Let's begin with a tyrosine. It sits in a loop near the end of our target, a bacterial Phage Tail Collar domain protein, and its aromatic ring and hydroxyl offer a partner both a flat surface and a hydrogen bond. That partner will be a nanobody. Every structure here is a model, and computation alone decides whether a change strengthens binding, weakens it or leaves it as it was.

Here is the target: MEPFIGQIELLAFNFAPQGWALCDGALLPISQNTALFSLLGTTYGGDGVTTFALPNLKGKEPVDGSHYCIALMGIYPSRP

And here is the starting nanobody: QVQLVESGGGLVQAGGSLRLSCAASGSTGRIKLMGWYRQAPGKQRELVAAINLGGRLWYADSVKGRFTLSRDNAKNTVYLQMNSLKPEDTAVYYCNVFQGGDYWGQGTQVTVSS

Computed backbone of the complex, before any changes:
Amino acid sequence: MEPFIGQIELLAFNFAPQGWALCDGALLPISQNTALFSLLGTTYGGDGVTTFALPNLKGKEPVDGSHYCIALMGIYPSRP
Amino acid sequence: QVQLVESGGGLVQAGGSLRLSCAASGSTGRIKLMGWYRQAPGKQRELVAAINLGGRLWYADSVKGRFTLSRDNAKNTVYLQMNSLKPEDTAVYYCNVFQGGDYWGQGTQVTVSS
């Protein structure tokens, strides 16, 4: 099943699969992540014009060696 | 897949107005996110305005009160009304549509002379 854009998953390895990013607070360009920006805005930082930030979940993992990742691509979640 | 047809750019004096339009074709159903970005020489592409399927709007602070984004869902068309134009609005304006991925128009030049 394709993920929702913005879906967060705990993965048992230390890299983000293709189409995902680590939840490490990184700034991403809005022009390359238009859908995710429309969902997150500047909730986690960024200037809201060229950049926005991902959640920072480093150090909050319940399993040693695991990492939270957020889907950059997938199904655009719609409000009911 | 999705094709975008932009129109409405050109040369205008400061204080003037332009209306950009972007029609999307090749999509089944309503497009989830539509908007306009701009890029001046030597600068990064920046958000101007965006609107989602539910009608939520985003505007860059530099254009609030001067630019109005609207969409016609029946035609999958988005319009950017640009009023009180300033020389710093000079850029190539790109239509953007998200439908399973990002689609971009070819760009239309807007030049605002002082």
């Amino acid at each position: 099943m394709e993920p929702f854009i913005g879906q967060i998953e705990l993965l048992a390895f230390n890299f983000a699969p293709q189409g995902w990013a680590l939840c490490d607070g990184a700034l991403l360009p809005i022009s390359q992540n238009t859908a995710l920006f429309s969902l997150l805005g500047t909730t986690y930082g960024g200037d809201g014009v060229t950049t926005f930030a991902l959640p920072n979940l480093k150090g909050k993992e319940p399993v040693d060696g695991s990492h939270y990742c957020i889907a950059l691509m997938g199904i655009y979640p719609s409000r009911p | 897949q999705v094709q975008l047809v932009e129109s409405g750019g050109g040369l205008v004096q400061a204080g003037g107005s332009l209306r950009l339009s972007c029609a999307a074709s090749g999509s089944t159903g309503r497009i989830k996110l539509m908007g306009w970005y701009r890029q001046a020489p030597g600068k990064q592409r920046e958000l101007v305005a965006a609107i989602n399927l539910g009608g939520r709007l985003w505007y860059a602070d530099s254009v609030k009160g001067r630019f109005t984004l609207s969409r016609d869902n029946a035609k999958n068309t988005v319009y950017l009304q640009m009023n009180s134009l300033k020389p710093e609005d000079t850029a190539v304006y790109y239509c953007n549509v998200f439908q399973g991925g990002d689609y971009w128009g070819q760009g239309t030049q807007v030049t605002v002379s002082s």

Numbering runs straight along each chain, with no antibody scheme. Our tyrosine is the target's Tyr76, and the nanobody meets it with Lys32 and Phe98. Much of the remaining site is a helical stretch from Ile30 to Ser38, covered by both CDR and framework residues, while the nanobody's Glu46 and Leu47 reach the target's Val49. Every mutation is in the nanobody, and each mutant is compared with the running best, which for now is the starting design.

Our first mutation is Asn96→Leu, at the base of CDR3, and it is predicted to diminish binding sharply. The asparagine only grazes the target's Thr34, yet with leucine the model cannot place the nanobody reliably. So light a contact does not explain the loss. Perhaps the amide helps to shape the loop.

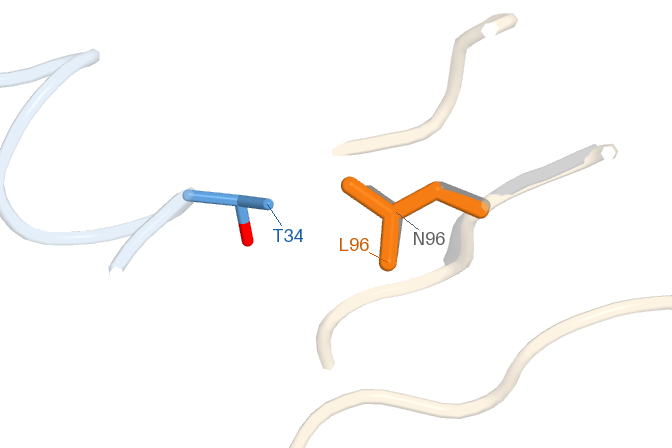
Asn96→Leu beside the target's Thr34, with the old side chain in gray, the new one in orange and target residues in blue. Throughout, dashed lines are the polar contacts of just the one model drawn; the text follows the consensus of the predictions, so the two can differ.

In CDR2, Asn52→Arg comes out far behind in the prediction. Asn52 brushes the target's Tyr76, whereas the arginine mutant has no dependable docking. Arginine is much longer and carries a positive charge, and either property could be unwelcome here.

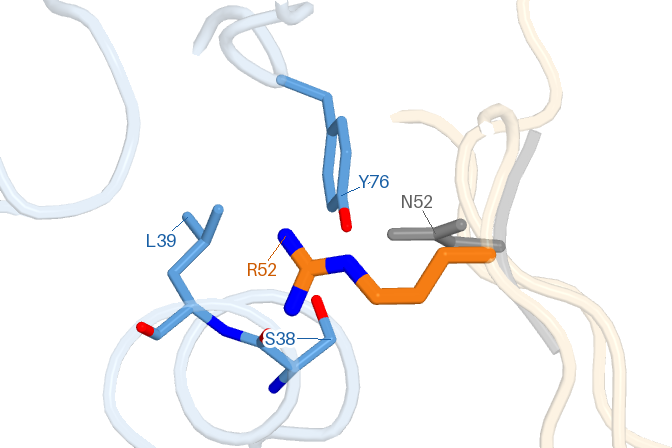
Asn52→Arg with the target's Ser38, Leu39 and Tyr76.

Now take Leu33→Ile in CDR1, which the calculation strongly disfavors. Leucine rests against Thr34 and Ser38 on the target's helical stretch, and with isoleucine the arrangement of the complex becomes uncertain. The two side chains have the same atoms, but isoleucine branches closer to the backbone, so shape seems to matter as well as hydrophobicity.

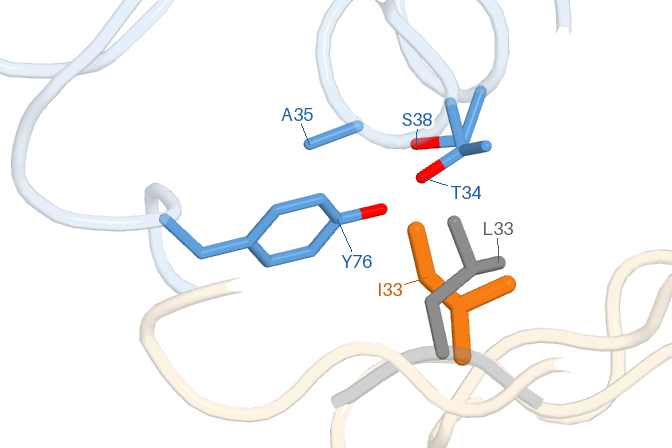
Leu33→Ile with the target's Thr34, Ala35, Ser38 and Tyr76.

Back in CDR3, with Phe98→Leu, predicted binding is greatly reduced. The phenylalanine lies against the target's Ile5, Ala35 and Tyr76, linking the helical stretch to the loops. No trustworthy complex emerges with leucine, which is also nonpolar but may lack the breadth to span that patch.

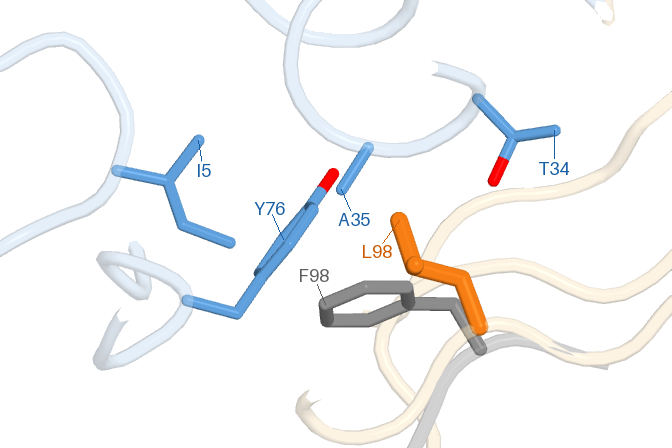
Phe98→Leu with the target's Ile5, Thr34, Ala35 and Tyr76.

Leu53→Ile, in CDR2, is predicted to boost binding. The leucine has no lasting contact with the target, while the isoleucine just reaches Tyr76. Its earlier branch may present a nonpolar surface to the ring or steady the loop, though so faint a touch is only a partial explanation. We carry Ile53 forward, and this mutant becomes the running best.

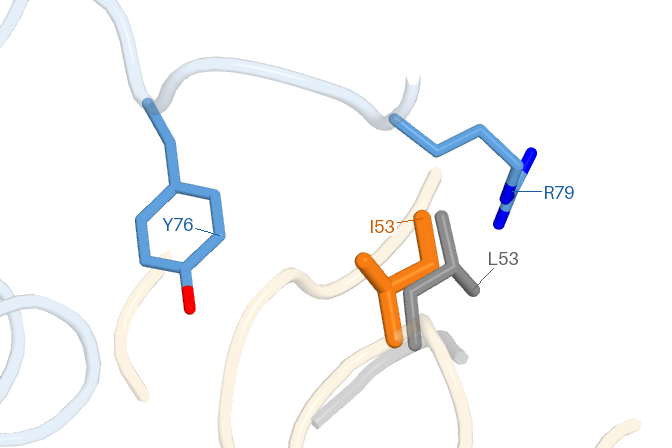
Leu53→Ile with the target's Tyr76 and Arg79.

On that background, Phe98→Trp in CDR3 scores far below the running best in the prediction. Where phenylalanine fits against the target's Ile5, Ala35 and Tyr76, tryptophan leaves the docking unresolved. With a smaller and a larger side chain both faring poorly, I infer that the space suits a single aromatic ring.

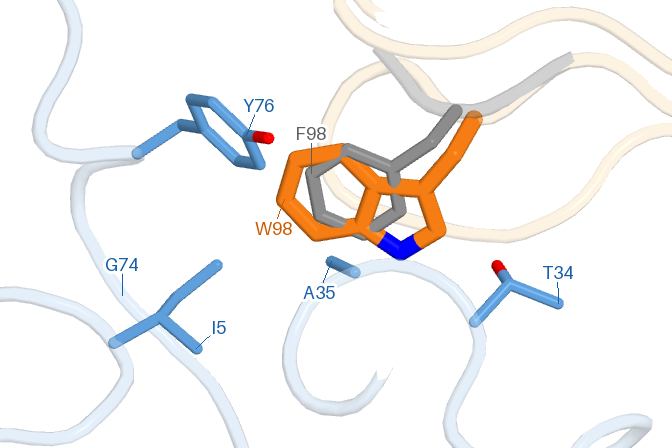
Phe98→Trp with the target's Ile5, Ala35 and Tyr76.

Asn96→Leu returns, now alongside Ile53, and predicted binding is again much reduced. The light touch on the target's Thr34 gives way to a complex the model cannot settle. The gain in CDR2 evidently does not offset this change in CDR3.

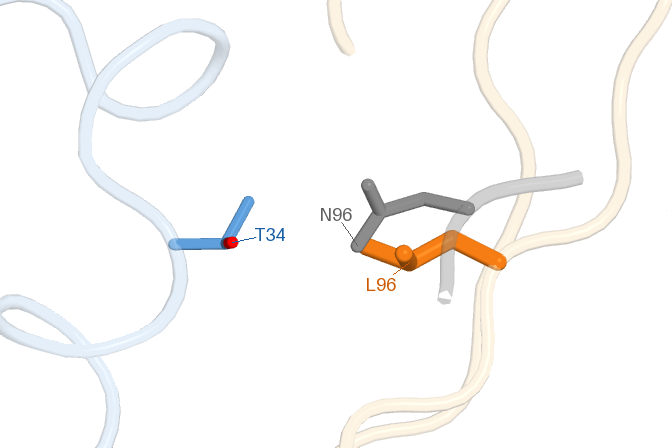
Asn96→Leu beside the target's Thr34.

Further along CDR3, Asp102→Ser is heavily disfavored by the calculation. The aspartate sits against the target's Thr34 and makes a hydrogen bond to it, and the serine mutant finds no convincing binding position. Serine can form hydrogen bonds too, but it is shorter and uncharged, so it probably cannot match the carboxylate's reach or strength.

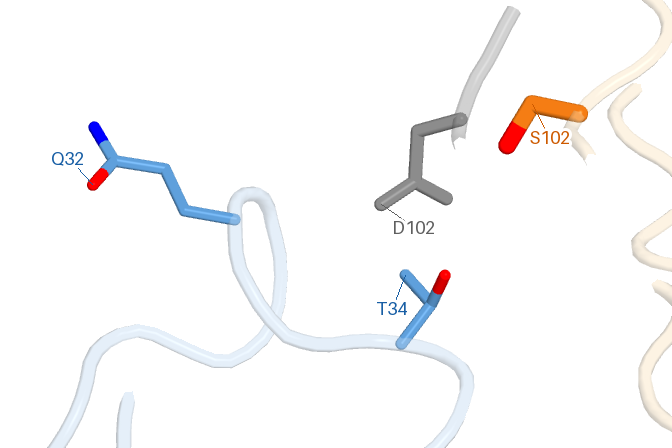
Asp102→Ser with the target's Gln32 and Thr34.

Leu33→Asp, in CDR1, is predicted to diminish binding by a wide margin. Leucine's contact with the target's Thr34 and Ser38 is not replaced by any reliable arrangement. Those residues have hydroxyls, so a polar partner might look attractive, but aspartate gives up leucine's shape and may also pay to bury its charge.

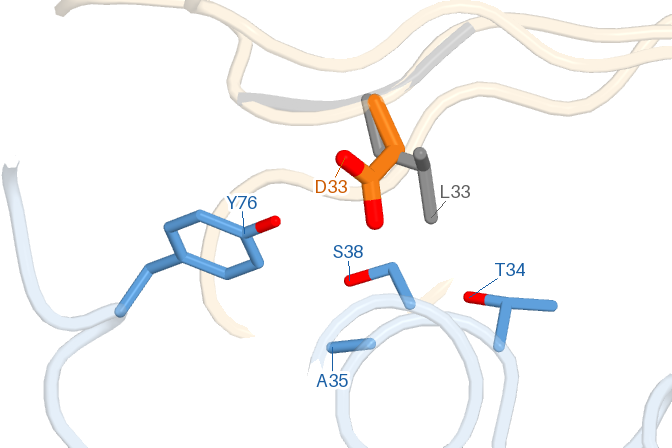
Leu33→Asp with the target's Thr34, Ala35, Ser38 and Tyr76.

What about Asn96→Arg, at the base of CDR3? It comes out far behind in the prediction. Asparagine's glancing contact with the target's Thr34 again gives way to an uncertain complex. Leucine and arginine are chemically very different, and both are bulkier than asparagine, which suggests a position that needs something compact and polar.

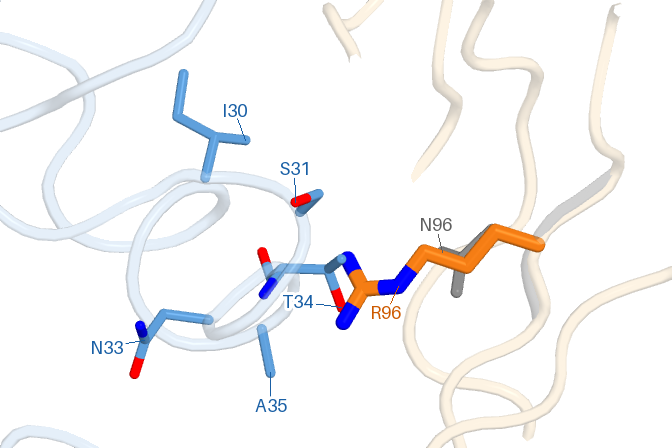
Asn96→Arg with the target's Ile30, Ser31, Asn33, Thr34 and Ala35.

With Asn52→Asp in CDR2, predicted binding is essentially unchanged. Both side chains skim the target's Tyr76, and they are nearly the same size and shape. Set beside the arginine result, this suggests that a short polar residue fits, whether neutral or acidic. The running best keeps Asn52.

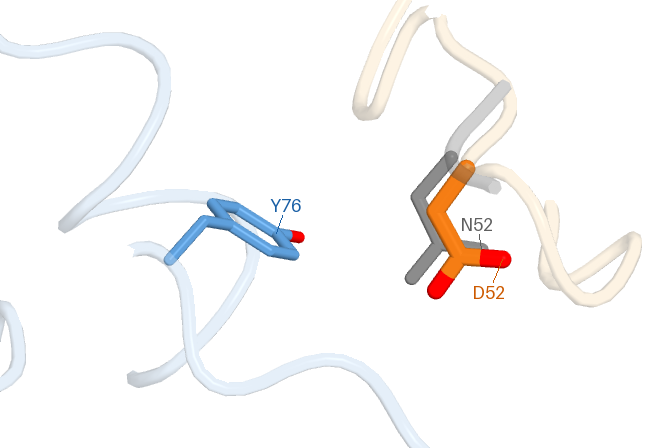
Asn52→Asp beside the target's Tyr76.

Leu33→Tyr, in CDR1, is strongly disfavored by the calculation. Leucine nestles against the target's Thr34 and Ser38, but the tyrosine mutant cannot be positioned with any assurance. A long, rigid ring may simply not fit where leucine does.

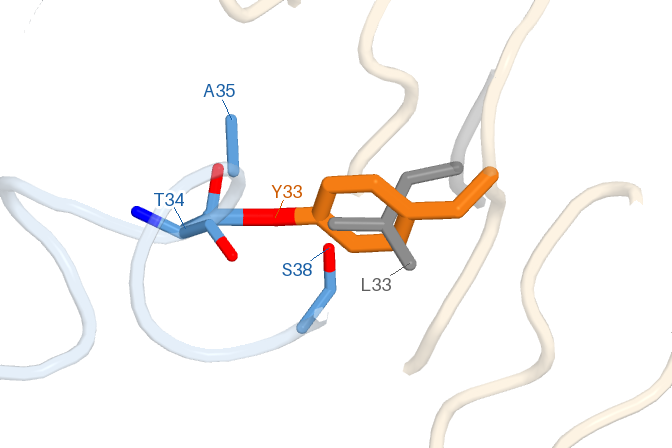
Leu33→Tyr with the target's Thr34, Ala35 and Ser38.

Turning to the far end of CDR2, we have Trp58→Asn, and predicted binding is severely reduced. Tryptophan covers the target's Phe37 and Ser38. Asparagine still meets Phe37 but loses Ser38, so here we can see what goes missing. A small amide probably cannot replace the broad face that the indole lays across the helix.

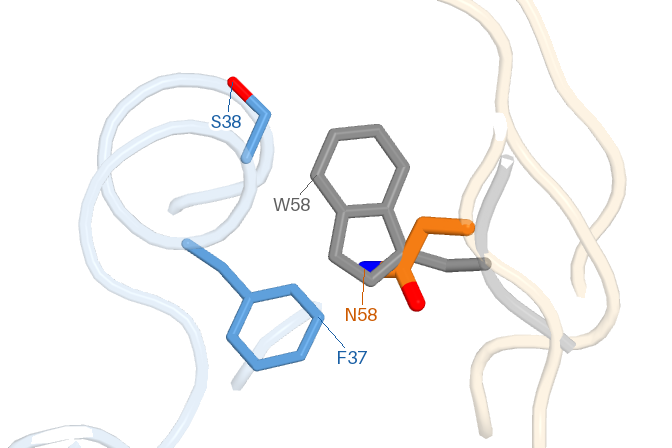
Trp58→Asn with the target's Phe37 and Ser38.

Also in CDR2, Gly54→Asp comes out ahead in the prediction. Glycine has no side chain and makes no sustained contact with the target. The aspartate lies against the target's Arg79, forms a salt bridge with it and adds a hydrogen bond to its backbone. Pairing opposite charges at a previously unused position is the likely source of the gain. Asp54 joins Ile53 in the running best.

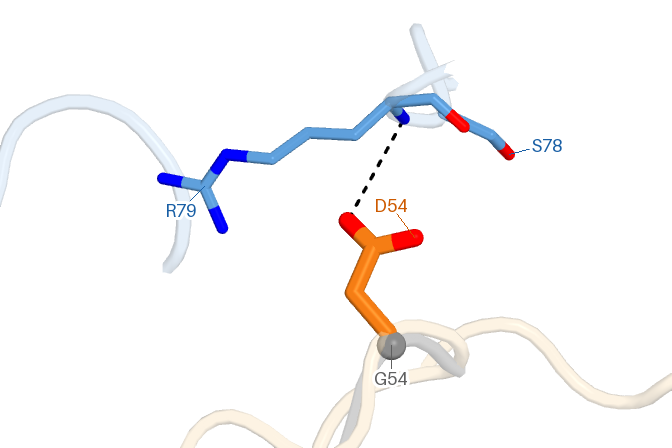
Gly54→Asp with the target's Ser78 and Arg79.

Against this new running best, Phe98→Leu in CDR3 is once more predicted to diminish binding greatly. The ring's contacts with the target's Ile5, Ala35 and Tyr76 give way to an unreliable docking. A salt bridge elsewhere does not appear to make that ring dispensable.

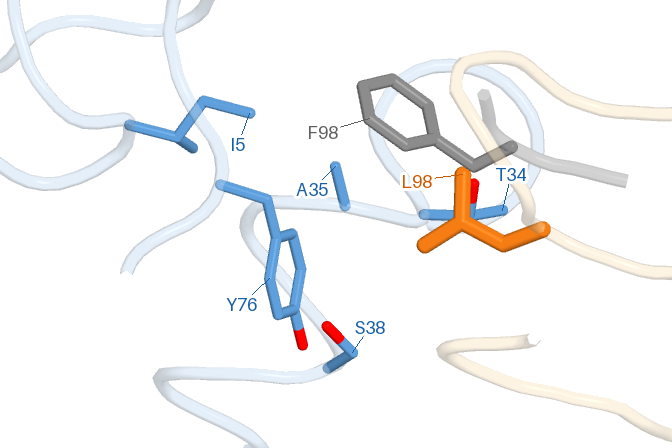
Phe98→Leu with the target's Ile5, Ala35, Ser38 and Tyr76.

Ile53→Thr, in CDR2, scores below the running best in the prediction. In the design that carries Asp54, isoleucine sits properly against the target's Tyr76. Threonine loses that contact and only brushes Ser78. It branches as isoleucine does but is smaller and polar, while the original leucine is nonpolar with a different branch. Together they suggest that both shape and nonpolar bulk count, and Ile53 stays.

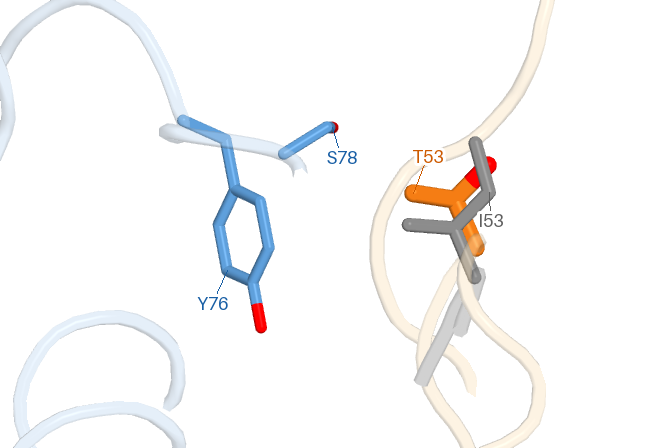
Ile53→Thr with the target's Tyr76 and Ser78.

In CDR1, Leu33→Ser falls far behind in the prediction. Leucine's fit against the target's Thr34 and Ser38 is again replaced by a complex that cannot be pinned down, and serine may be too small to fill the space. Branched, charged, aromatic and small replacements have all fared poorly, which points to a need for leucine's particular shape.

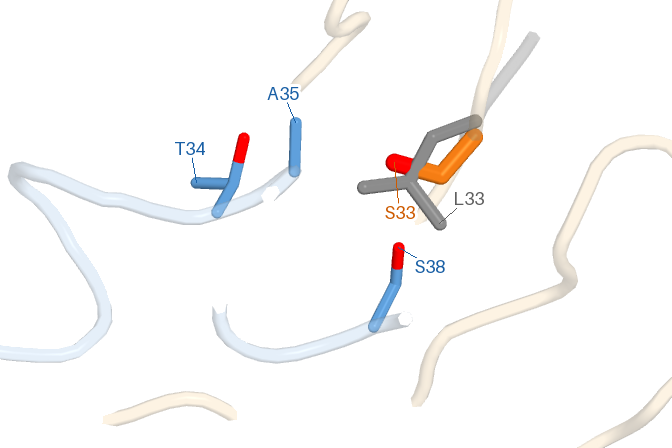
Leu33→Ser with the target's Thr34, Ala35 and Ser38.

That leaves the nanobody carrying Leu53→Ile and Gly54→Asp as the best design overall. It comes out far ahead of the start in the prediction, although confidence in its modelled interface is only moderate.

Here is its sequence: QVQLVESGGGLVQAGGSLRLSCAASGSTGRIKLMGWYRQAPGKQRELVAAINIDGRLWYADSVKGRFTLSRDNAKNTVYLQMNSLKPEDTAVYYCNVFQGGDYWGQGTQVTVSS

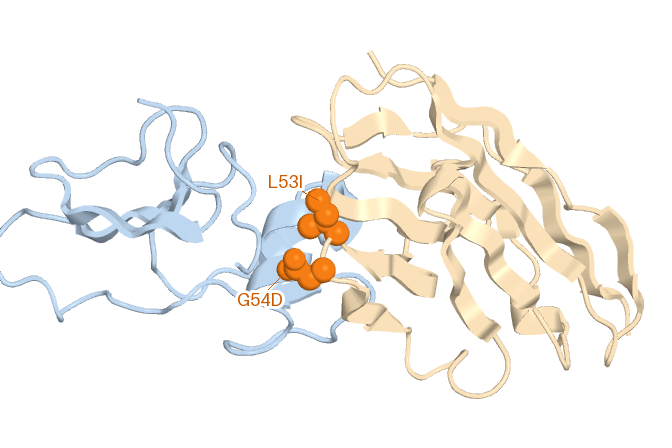
The whole final complex, with the target in pale blue, the nanobody in pale orange and the side chains that differ from the start as orange spheres.

So what does this target want from a binder? Around the helical stretch, the predictions favor a close match of shape. They favor the nanobody's Leu33 against the target's Thr34 and Ser38, the broad ring of Trp58 over Phe37 and Ser38, and Phe98 spanning Ile5, Ala35 and Tyr76. They also favor the carboxylate of Asp102 as a hydrogen-bonding partner for Thr34, with the compact Asn96 nearby.

The nanobody's framework contributes too. Tyr37, Arg45 and Trp104 gather around the target's Ser31, and Leu47 makes a backbone hydrogen bond with the target's Val49. Those positions are never varied, so their preferences remain open.

Along the target's loop from Tyr76 to Arg79, the predictions favor a short polar residue at nanobody position 52, where asparagine ends up hydrogen bonded to Tyr76. Next to it they favor the nonpolar, branched Ile53 against that ring, and then Asp54 paired with Arg79. The nanobody's Arg56 also lies near Arg79, a possible repulsion that goes untested.

What the predictions disfavor is arginine at nanobody position 52, threonine at 53, bulkier residues at 96, small polar replacements at 58 and 102, and every substitution tried at 33 and 98, however conservative. They favor keeping the close-fitting core intact and adding complementary contacts at its edge.